# Side-chain replacements in an antibody Fv modelled against CspA

## The starting design

The starting design was an antibody Fv modelled on the cold shock protein CspA of Staphylococcus aureus.

Target sequence: MKQGTVKWFNAEKGFGFIEVEGENDVFVHFSAINQDGYKSLEEGQAVEFEVVEGDRGPQAANVVKL

Starting Fv: VH: QVQLQESGPGLVKPSETLSLTCTVSGGSISGGISELGWIRQPPGKGLEWIGSILLLEFPKYNPSLKSRVTISVDTSKNQFSLKMNSMTAADTAVYYCARQDIRYIPSRKRLLPIDGDYWGQGTLVTVSS VL: QSALTQPPSVSGAPGQRVAISCTGSSANGIGGSSVHWYQQLPRTAPKLLIYGNSNRASGVPDRFSGSQSGTSASLVITGLQPEDEADYFCQSTDLSLLAEVFGTGTKVTVL

Predicted structure:
């Protein structure tokens, strides 16, 4: 599990990036958010997540708001 | 320059499946952040979004069409496709493929600038017996 | 929500100002998400004109401007020119469905 801060999230397109100190930004799609109902993230939101390999490279999985 | 071209049958019988392919030239479909989509326009009427696929991996569909629509990608041919089952006369329209490129600019944290907007010329599909 | 509401047509003489409204609700994106505008010249594919409420796409003249307030958005064309005669569509995202919704379209006629 990694921790990071949501750098930005576009609710219209359903994706964004998570900033991890000293590492490259991590792509996040709304479907990776571990939340019932409406799934979205806010800039500055602290999160915990796993990194998995997607078709286009690494992306976040099992994202939990902290 | 990126160019899109639709290909497929212009005539489909009722109840049959429409298959259309969009061939992309002048740029890879797998580079950067892009959304690849299908939009249709009945003759003399407005635009209707059919669906799209984000980053080759995340499809979304018009809820009214979702049960009979599939969008797929073939990166080896630089193509993406529309399959629509159970065609009826109400599905007669010009079908467009489209691509929208999105650029992340670090200095503009909240803005997601549109870097490119590309459409095919459209192909008329008539559903008739 | 199936479509955003636009007037069917507007007209103006060369050099005049025309405005096109696009009305929806927060549920179908206006007020809750960005509004985009497309121009469709006769017998051609649509072309992105304005994105994110007010940003002009590359190559779009500054006589085109967009704005959004409440559940309504507007496209304004100043200095109307003959080549502006086209259909104009607004588009937004229904966030609950993650579905794109187009407006009903407006034909601009240059007199």
């Amino acid at each position: 599990m990694k921790q990071g801060t949501v750098k930005w999230f576009n609710a219209e397109k359903g994706f964004g990036f998570i900033e991890v100190e000293g590492e490259n930004d991590v792509f996040v799609h709304f479907s990776a958010i571990n939340q019932d109902g409406y799934k979205s993230l806010e800039e500055g939101q602290a999160v915990e997540f796993e990194v998995v390999e997607g078709d286009r490279g690494p992306q976040a999985a099992n994202v939990v708001k902290l | 320059q990126v160019q899109l071209q639709e290909s497929g049958p212009g005539l489909v019988k009722p109840s049959e499946t429409l298959s259309l392919t969009c061939t992309v030239s002048g740029g890879s479909i797998s580079g950067g952040i892009s959304e690849l989509g299908w939009i249709r326009q009945p003759p003399g009427k407005g635009l209707e979004w059919i669906g799209s696929i984000l980053l080759l991996e995340f499809p979304k569909y018009n809820p009214s069409l979702k049960s009979r629509v599939t969008i797929s990608v073939d990166t080896s041919k630089n193509q993406f496709s529309l399959k629509m089952n159970s065609m009826t006369a109400a599905d007669t329209a010009v079908y467009y493929c489209a691509r929208q490129d999105i650029r992340y600019i670090p200095s503009r944290k909240r803005l997601l600038p549109i870097d490119g907007d590309y459409w095919g010329q459209g192909t008329l599909v008539t559903v008739s017996s | 929500q199936s479509a955003l509401t636009q007037p069917p047509s507007v007209s103006g003489a060369p050099g005049q100002r025309v405005a096109i409204s696009c009305t929806g609700s927060s549920a179908n994106g206006i007020g809750g998400s960005s509004v985009h505008w497309y121009q469709q010249l006769p017998r051609t594919a649509p072309k992105l004109l304005i994105y994110g409420n007010s940003n002009r796409a590359s190559g779009v003249p500054d006589r085109f401007s967009g704005s959004q307030s409440g559940t309504s958005a507007s496209l304004v064309i100043t200095g109307l020119q003959p080549e502006d005669e086209a259909d104009y569509f607004c588009q937004s995202t229904d966030l609950s469905l993650l579905a794109e919704v187009f407006g009903t379209g407006t034909k601009v006629t240059v007199l």

All structures and outcomes here were computed, and no experiment supports any statement about binding. Binder residues carry the prefix H: (heavy) or L: (light) and are numbered sequentially along each chain, while residues without a prefix belong to the target.

The heavy chain covered an aromatic patch on the target's strands, formed by Trp8, Phe15, Phe17, Phe27 and His29. At its margins, H:Glu35 formed a salt bridge with Lys13, H:Gln100 hydrogen-bonded to the same lysine, and the CDR-H1 backbone hydrogen-bonded to Arg56. The light chain gathered around Glu12 and reached Phe30. Each variant was built on, and compared with, the best design so far, called the template.

## L:L95W

L:Leu95 in CDR-L3 packed against Ala11 and Glu12. The binder bearing L:L95W was predicted to stick to the target less well than the template. Tryptophan kept both contacts and reached Tyr38, but L:Thr93 left Glu12 and H:Tyr104 lost its hydrogen bond to Lys7. The larger ring may have gained its reach by unsettling the rest of the interface.

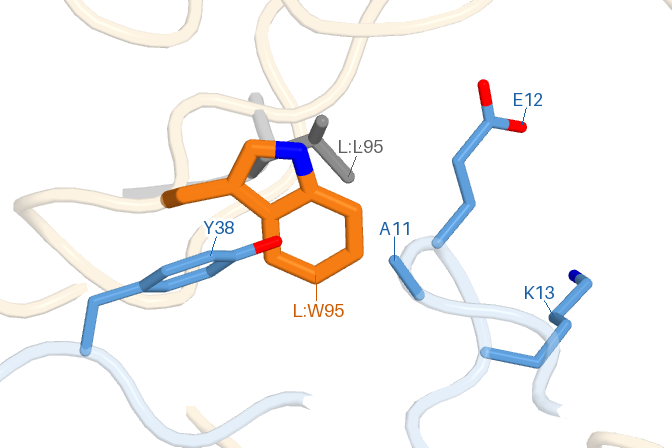
L:L95W is shown near Ala11, Glu12, Lys13 and Tyr38, with the old side chain gray, the new one orange and target residues blue. Throughout, dashed lines are the polar contacts of just the one model drawn; some don't hold up in repeat predictions, and the text doesn't count them.

## H:R110K/H:L112V

In CDR-H3, H:Arg110 had no lasting target contact, whereas H:Leu112 lay against Trp8, Asn10 and Phe15. The pair likely left complex formation unaffected, and the template was retained. Neither new residue held a contact, and the Lys7 hydrogen bond disappeared. However, H:Leu111 took over Trp8 and Asn10, and H:Lys109 formed a salt bridge with Glu43, suggesting that the loop compensated by rearranging.

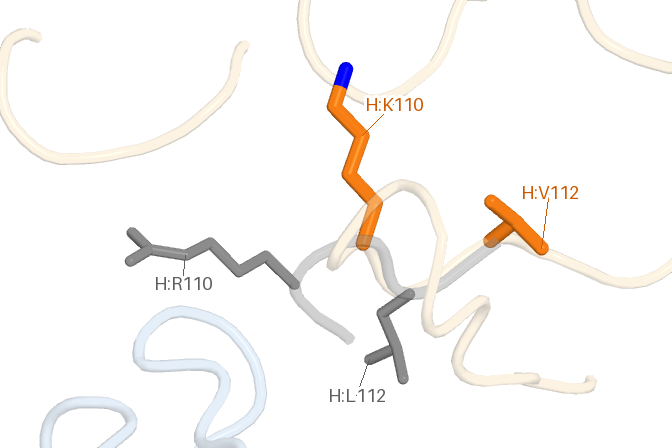
H:R110K/H:L112V is shown with the old binder laid onto the new pose and no target residue close enough to be drawn.

## H:L54Y/L:S33G/L:S34R

H:Leu54 in CDR-H2 rested on Phe15. In CDR-L1, L:Ser33 touched Glu12, and L:Ser34 hydrogen-bonded to it through backbone and side chain. With these three replacements, the binder was expected to bind less tightly. No reliable pose emerged, so the cause remained uncertain. Tyrosine may have crowded Phe15, or arginine, despite its complementary charge, may have been too long to reproduce serine's bonds to Glu12.

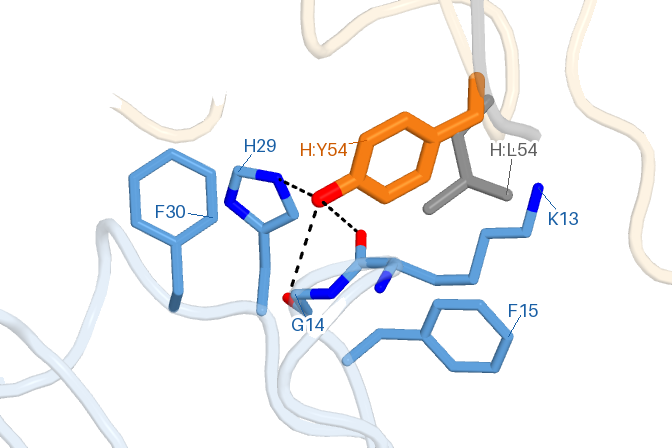
H:L54Y is shown with Lys13, Gly14, Phe15, His29 and Phe30.

## H:L54T/L:S33D

This variant again altered the leucine on Phe15 and the serine beside Glu12. The computed verdict was a binder likely far looser than the template. Its placement on the target could not be established. Threonine offers less nonpolar surface than leucine, and aspartate could repel Glu12, but the two effects were not separated.

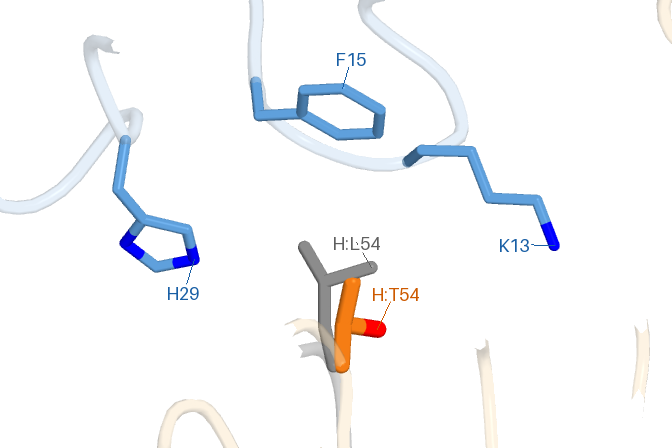
H:L54T is shown near Lys13, Phe15 and His29, with the variant laid onto the earlier design's pose.

## H:L54P/H:F58L

Both positions faced the aromatic patch, H:Leu54 at Phe15 and H:Phe58 at Phe27 and His29. The binder bearing H:L54P/H:F58L was predicted to adhere more weakly than the template. The pose was again uncertain. Proline could have distorted CDR-H2, while leucine at H:58 gave up an aromatic ring that plausibly suited its two partners.

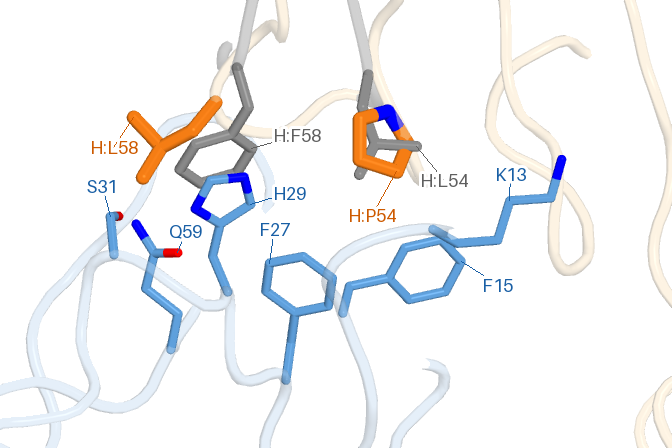
H:L54P/H:F58L is shown with Lys13, Phe15, Phe27, His29, Ser31 and Gln59.

## H:I102L/H:R110K

H:Ile102 in CDR-H3 packed against Lys13, and H:Arg110 had no steady partner. These replacements likely favored complex formation, and the variant became the template. Leucine stayed on Lys13, H:Glu35 added packing there, and the salt bridge from H:Lys109 to Glu43 appeared again. Against this, H:Lys60 approached the like-charged Lys13, H:Leu112 left Trp8, and the hydrogen bonds from H:Gln100 to Lys13 and H:Tyr104 to Lys7 were lost. The loop may have settled more favorably overall, though neither replacement could be credited alone.

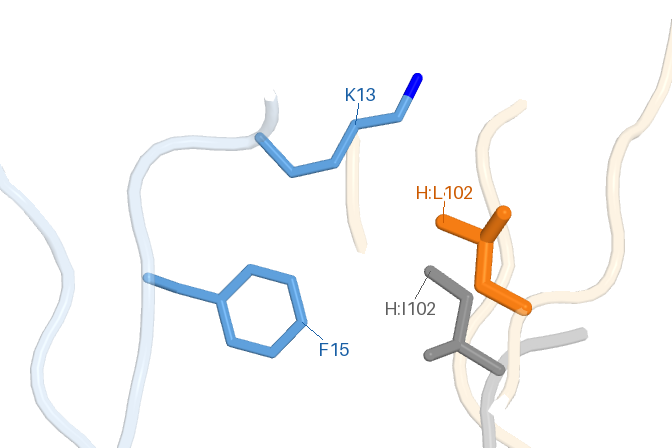
H:I102L is shown with Lys13 and Phe15.

## H:E57Q

H:Glu57 in CDR-H2 hydrogen-bonded to Gln59 and lay against the similarly charged Asp55. With H:E57Q, the binder was expected to bind about as tightly, so the template stood. Glutamine only grazed Asp55, Arg56 and Gln59. Relief of charge repulsion may have been offset by the loss of packing and the hydrogen bond.

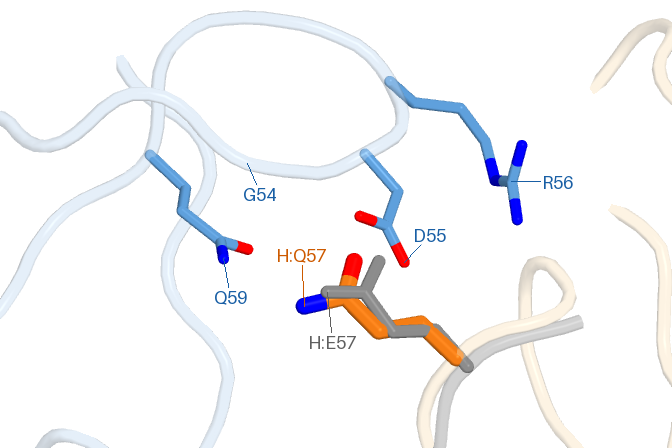
H:E57Q is shown with Gly54, Asp55, Arg56 and Gln59.

## H:G32A/H:F58P

In this template, H:Gly32 in CDR-H1 just brushed Arg56, while H:Phe58 covered Phe27 and His29. The variant was predicted to bind more loosely than the template. Alanine made no persistent contact, and proline touched Ser31 instead of the aromatic pair. H:Glu57 moved from Asp55 onto Phe27 and His29 and formed a salt bridge with Arg56. A carboxylate was probably a poor substitute for phenylalanine there, although the alanine may also have contributed.

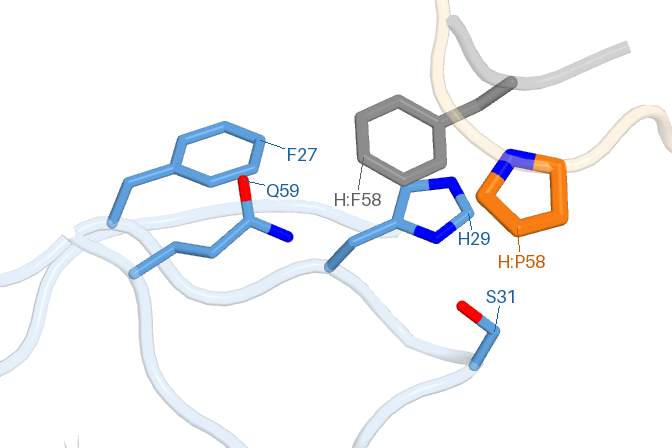
H:F58P is shown with Phe27, His29, Ser31 and Gln59.

## H:E57D/H:Y104F

H:Glu57 contacted Asp55 and Gln59, and H:Tyr104 in CDR-H3 lay against Trp8. The binder bearing both replacements was predicted to hold the target less well than the template. Aspartate exchanged the old contacts for packing and a salt bridge with Arg56. Phenylalanine remained on Trp8, joined by H:Leu111. These apparently favorable contacts did not explain the result.

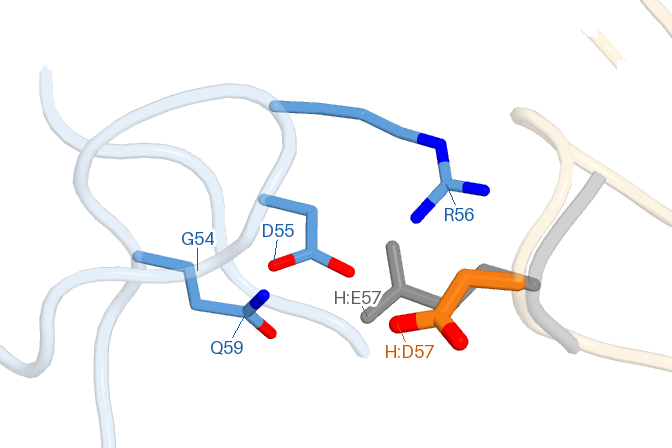
H:E57D is shown with Gly54, Asp55, Arg56 and Gln59.

## H:L55R

H:Leu55 in CDR-H2 packed against Phe27 and Arg56. H:L55R likely made little difference to complex formation, and it was not carried forward. Arginine kept both contacts, while H:Leu56 reached Arg56 and H:Leu111 reached Trp8. The added packing may have balanced the cost of placing a positive charge beside Arg56.

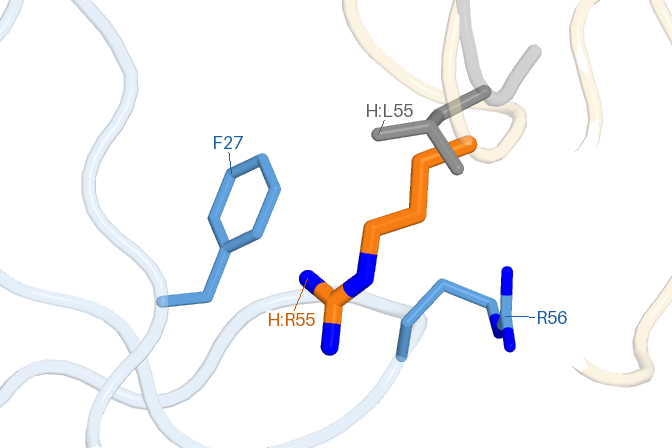
H:L55R is shown with Phe27 and Arg56.

## H:L102I/H:L111I/L:G32V

H:Leu102 touched Lys13, H:Leu111 spanned Asn10, Lys13 and Phe15, and L:Gly32 in CDR-L1 skimmed Glu12. With these replacements, the binder was expected to bind less tightly. H:Ile102 added Phe15, and H:Tyr104 gained contacts with Phe17 and Asp25, but H:Ile111 scarcely reached Asn10 and L:Val32 had no stable partner. Lys13 regained its hydrogen bond with H:Gln100 but lost a salt bridge with L:Glu100. Reduced packing at H:111 was one plausible cause among the three changes.

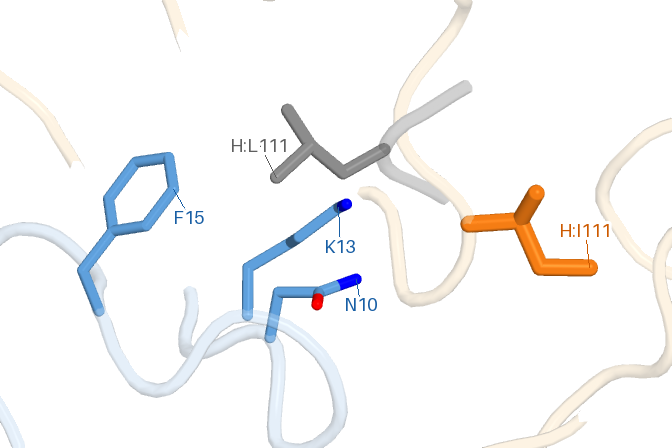
H:L111I is shown with Asn10, Lys13 and Phe15.

## L:G31T/L:A57P/L:L98P

L:Gly31 in CDR-L1 and L:Ala57 in CDR-L2 had no regular target contact, while L:Leu98 in CDR-L3 rested on Phe30. The resulting binder was likely on par with the template, which was kept. None of the new residues engaged the target steadily, suggesting that the leucine's contact with Phe30 was dispensable in this combination.

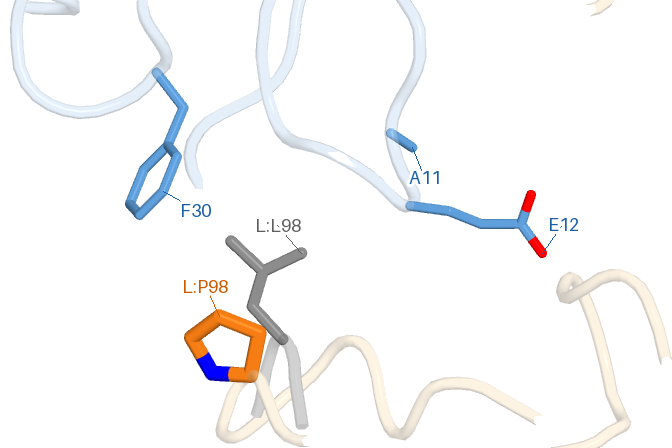
L:L98P is shown with Ala11, Glu12 and Phe30.

## H:I29V/H:L111P

H:Ile29 in CDR-H1 had no consistent partner, unlike H:Leu111 on Asn10, Lys13 and Phe15. The binder bearing this pair was predicted to stick less well than the template. Valine added no contact, and proline touched only Trp8. H:Leu102 reached Phe15 and H:Tyr104 reached Phe17, while Lys13 again traded its L:Glu100 salt bridge for the H:Gln100 hydrogen bond. The parallel with H:L111I suggested that leucine suited this position, although neither variant isolated it.

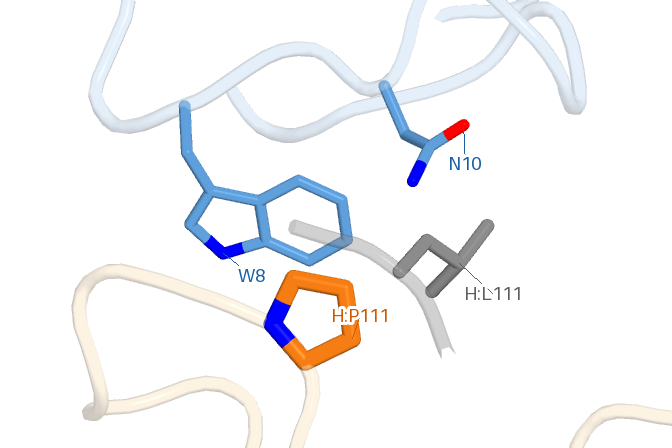
H:L111P is shown near Trp8 and Asn10, with the old binder laid onto the new pose.

## H:L55N

This variant returned to H:Leu55, which lay against Phe27 and Arg56. H:L55N likely favored complex formation and was adopted as the template. Asparagine preserved both contacts and added a hydrogen bond to Arg56. H:Ile33 gained packing on Phe17 and Phe27, and H:Leu56 on Arg56. Lys13 lost its H:Glu35 packing and L:Glu100 salt bridge but was relieved of the nearby H:Lys60. A neutral amide probably suited this site because it could accept a hydrogen bond from Arg56, which neither the leucine nor the arginine side chain could do.

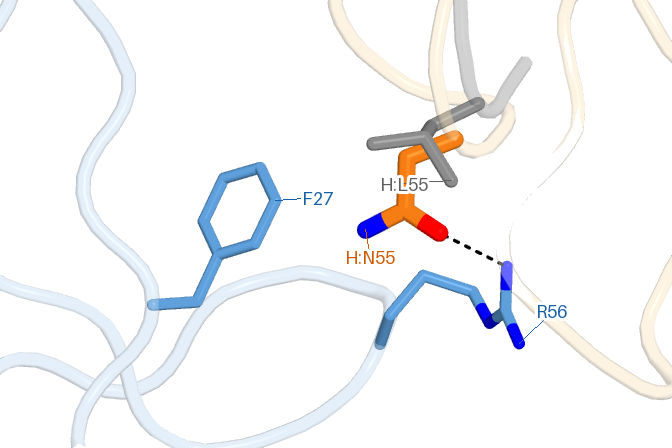
H:L55N is shown with Phe27 and Arg56.

## H:R108I/L:A57P/L:L98N

H:Arg108 in CDR-H3 and L:Ala57 lacked steady contacts, and L:Leu98 touched Phe30. With these replacements, the binder was expected to bind more tightly, and all three were kept. Asparagine remained on Phe30, and the other two positions still had no lasting partner. The contacts offered no explanation, though an indirect effect on loop conformation was possible.

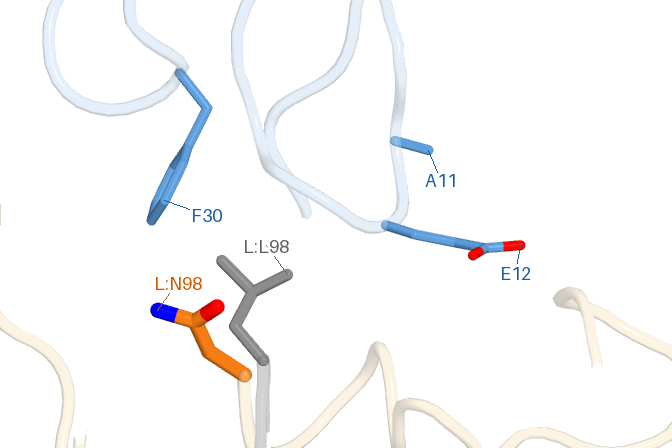
L:L98N is shown with Ala11, Glu12 and Phe30.

## The final design and the preferences of the target

The best design overall carried H:L55N/H:I102L/H:R108I/H:R110K/L:A57P/L:L98N. It had a confidently modelled interface and was predicted to bind far better than the starting Fv.

Final Fv: VH: QVQLQESGPGLVKPSETLSLTCTVSGGSISGGISELGWIRQPPGKGLEWIGSILNLEFPKYNPSLKSRVTISVDTSKNQFSLKMNSMTAADTAVYYCARQDLRYIPSIKKLLPIDGDYWGQGTLVTVSS VL: QSALTQPPSVSGAPGQRVAISCTGSSANGIGGSSVHWYQQLPRTAPKLLIYGNSNRPSGVPDRFSGSQSGTSASLVITGLQPEDEADYFCQSTDLSLNAEVFGTGTKVTVL

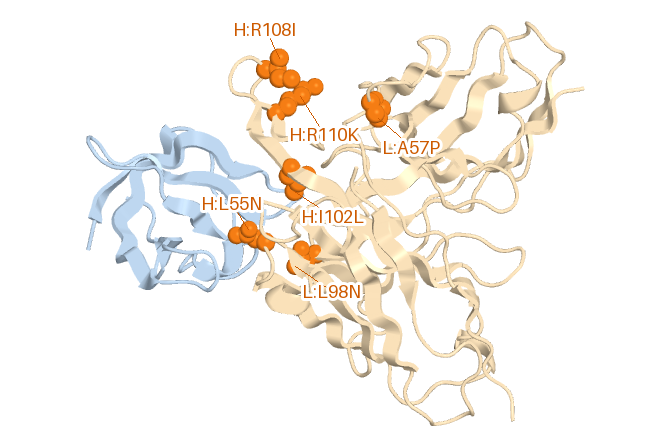
The final complex is shown with the target pale blue, the binder pale orange and the side chains that differ from the start as orange spheres.

The predictions favored nonpolar cover for the aromatic patch: H:Ile33 on Phe15, Phe17 and Phe27, H:Leu54 on Phe15, H:Phe58 on Phe27 and His29, and H:Tyr104 on Trp8. In CDR-H3, H:Leu102 and H:Leu111 shared Lys13 and Phe15, with the latter extending to Trp8 and Asn10.

Around that patch, the models favored well-placed polar partners. The clearest case was asparagine at H:55 beside Arg56, the only improvement traced to a single replacement. The best design also paired H:Glu35 and H:Gln100 with Lys13, H:Lys109 with Glu43, and the small L:Ser33 and L:Ser34 with Glu12. Glutamate and glutamine served about equally at H:57.

The predictions argued against tryptophan at L:95. They also argued against replacing H:Leu54, H:Phe58, H:Leu111 or the two CDR-L1 serines, although those changes were only tested in combination. A new salt bridge alone was an unreliable guide, since two variants that gained one to Arg56 were predicted to bind less well.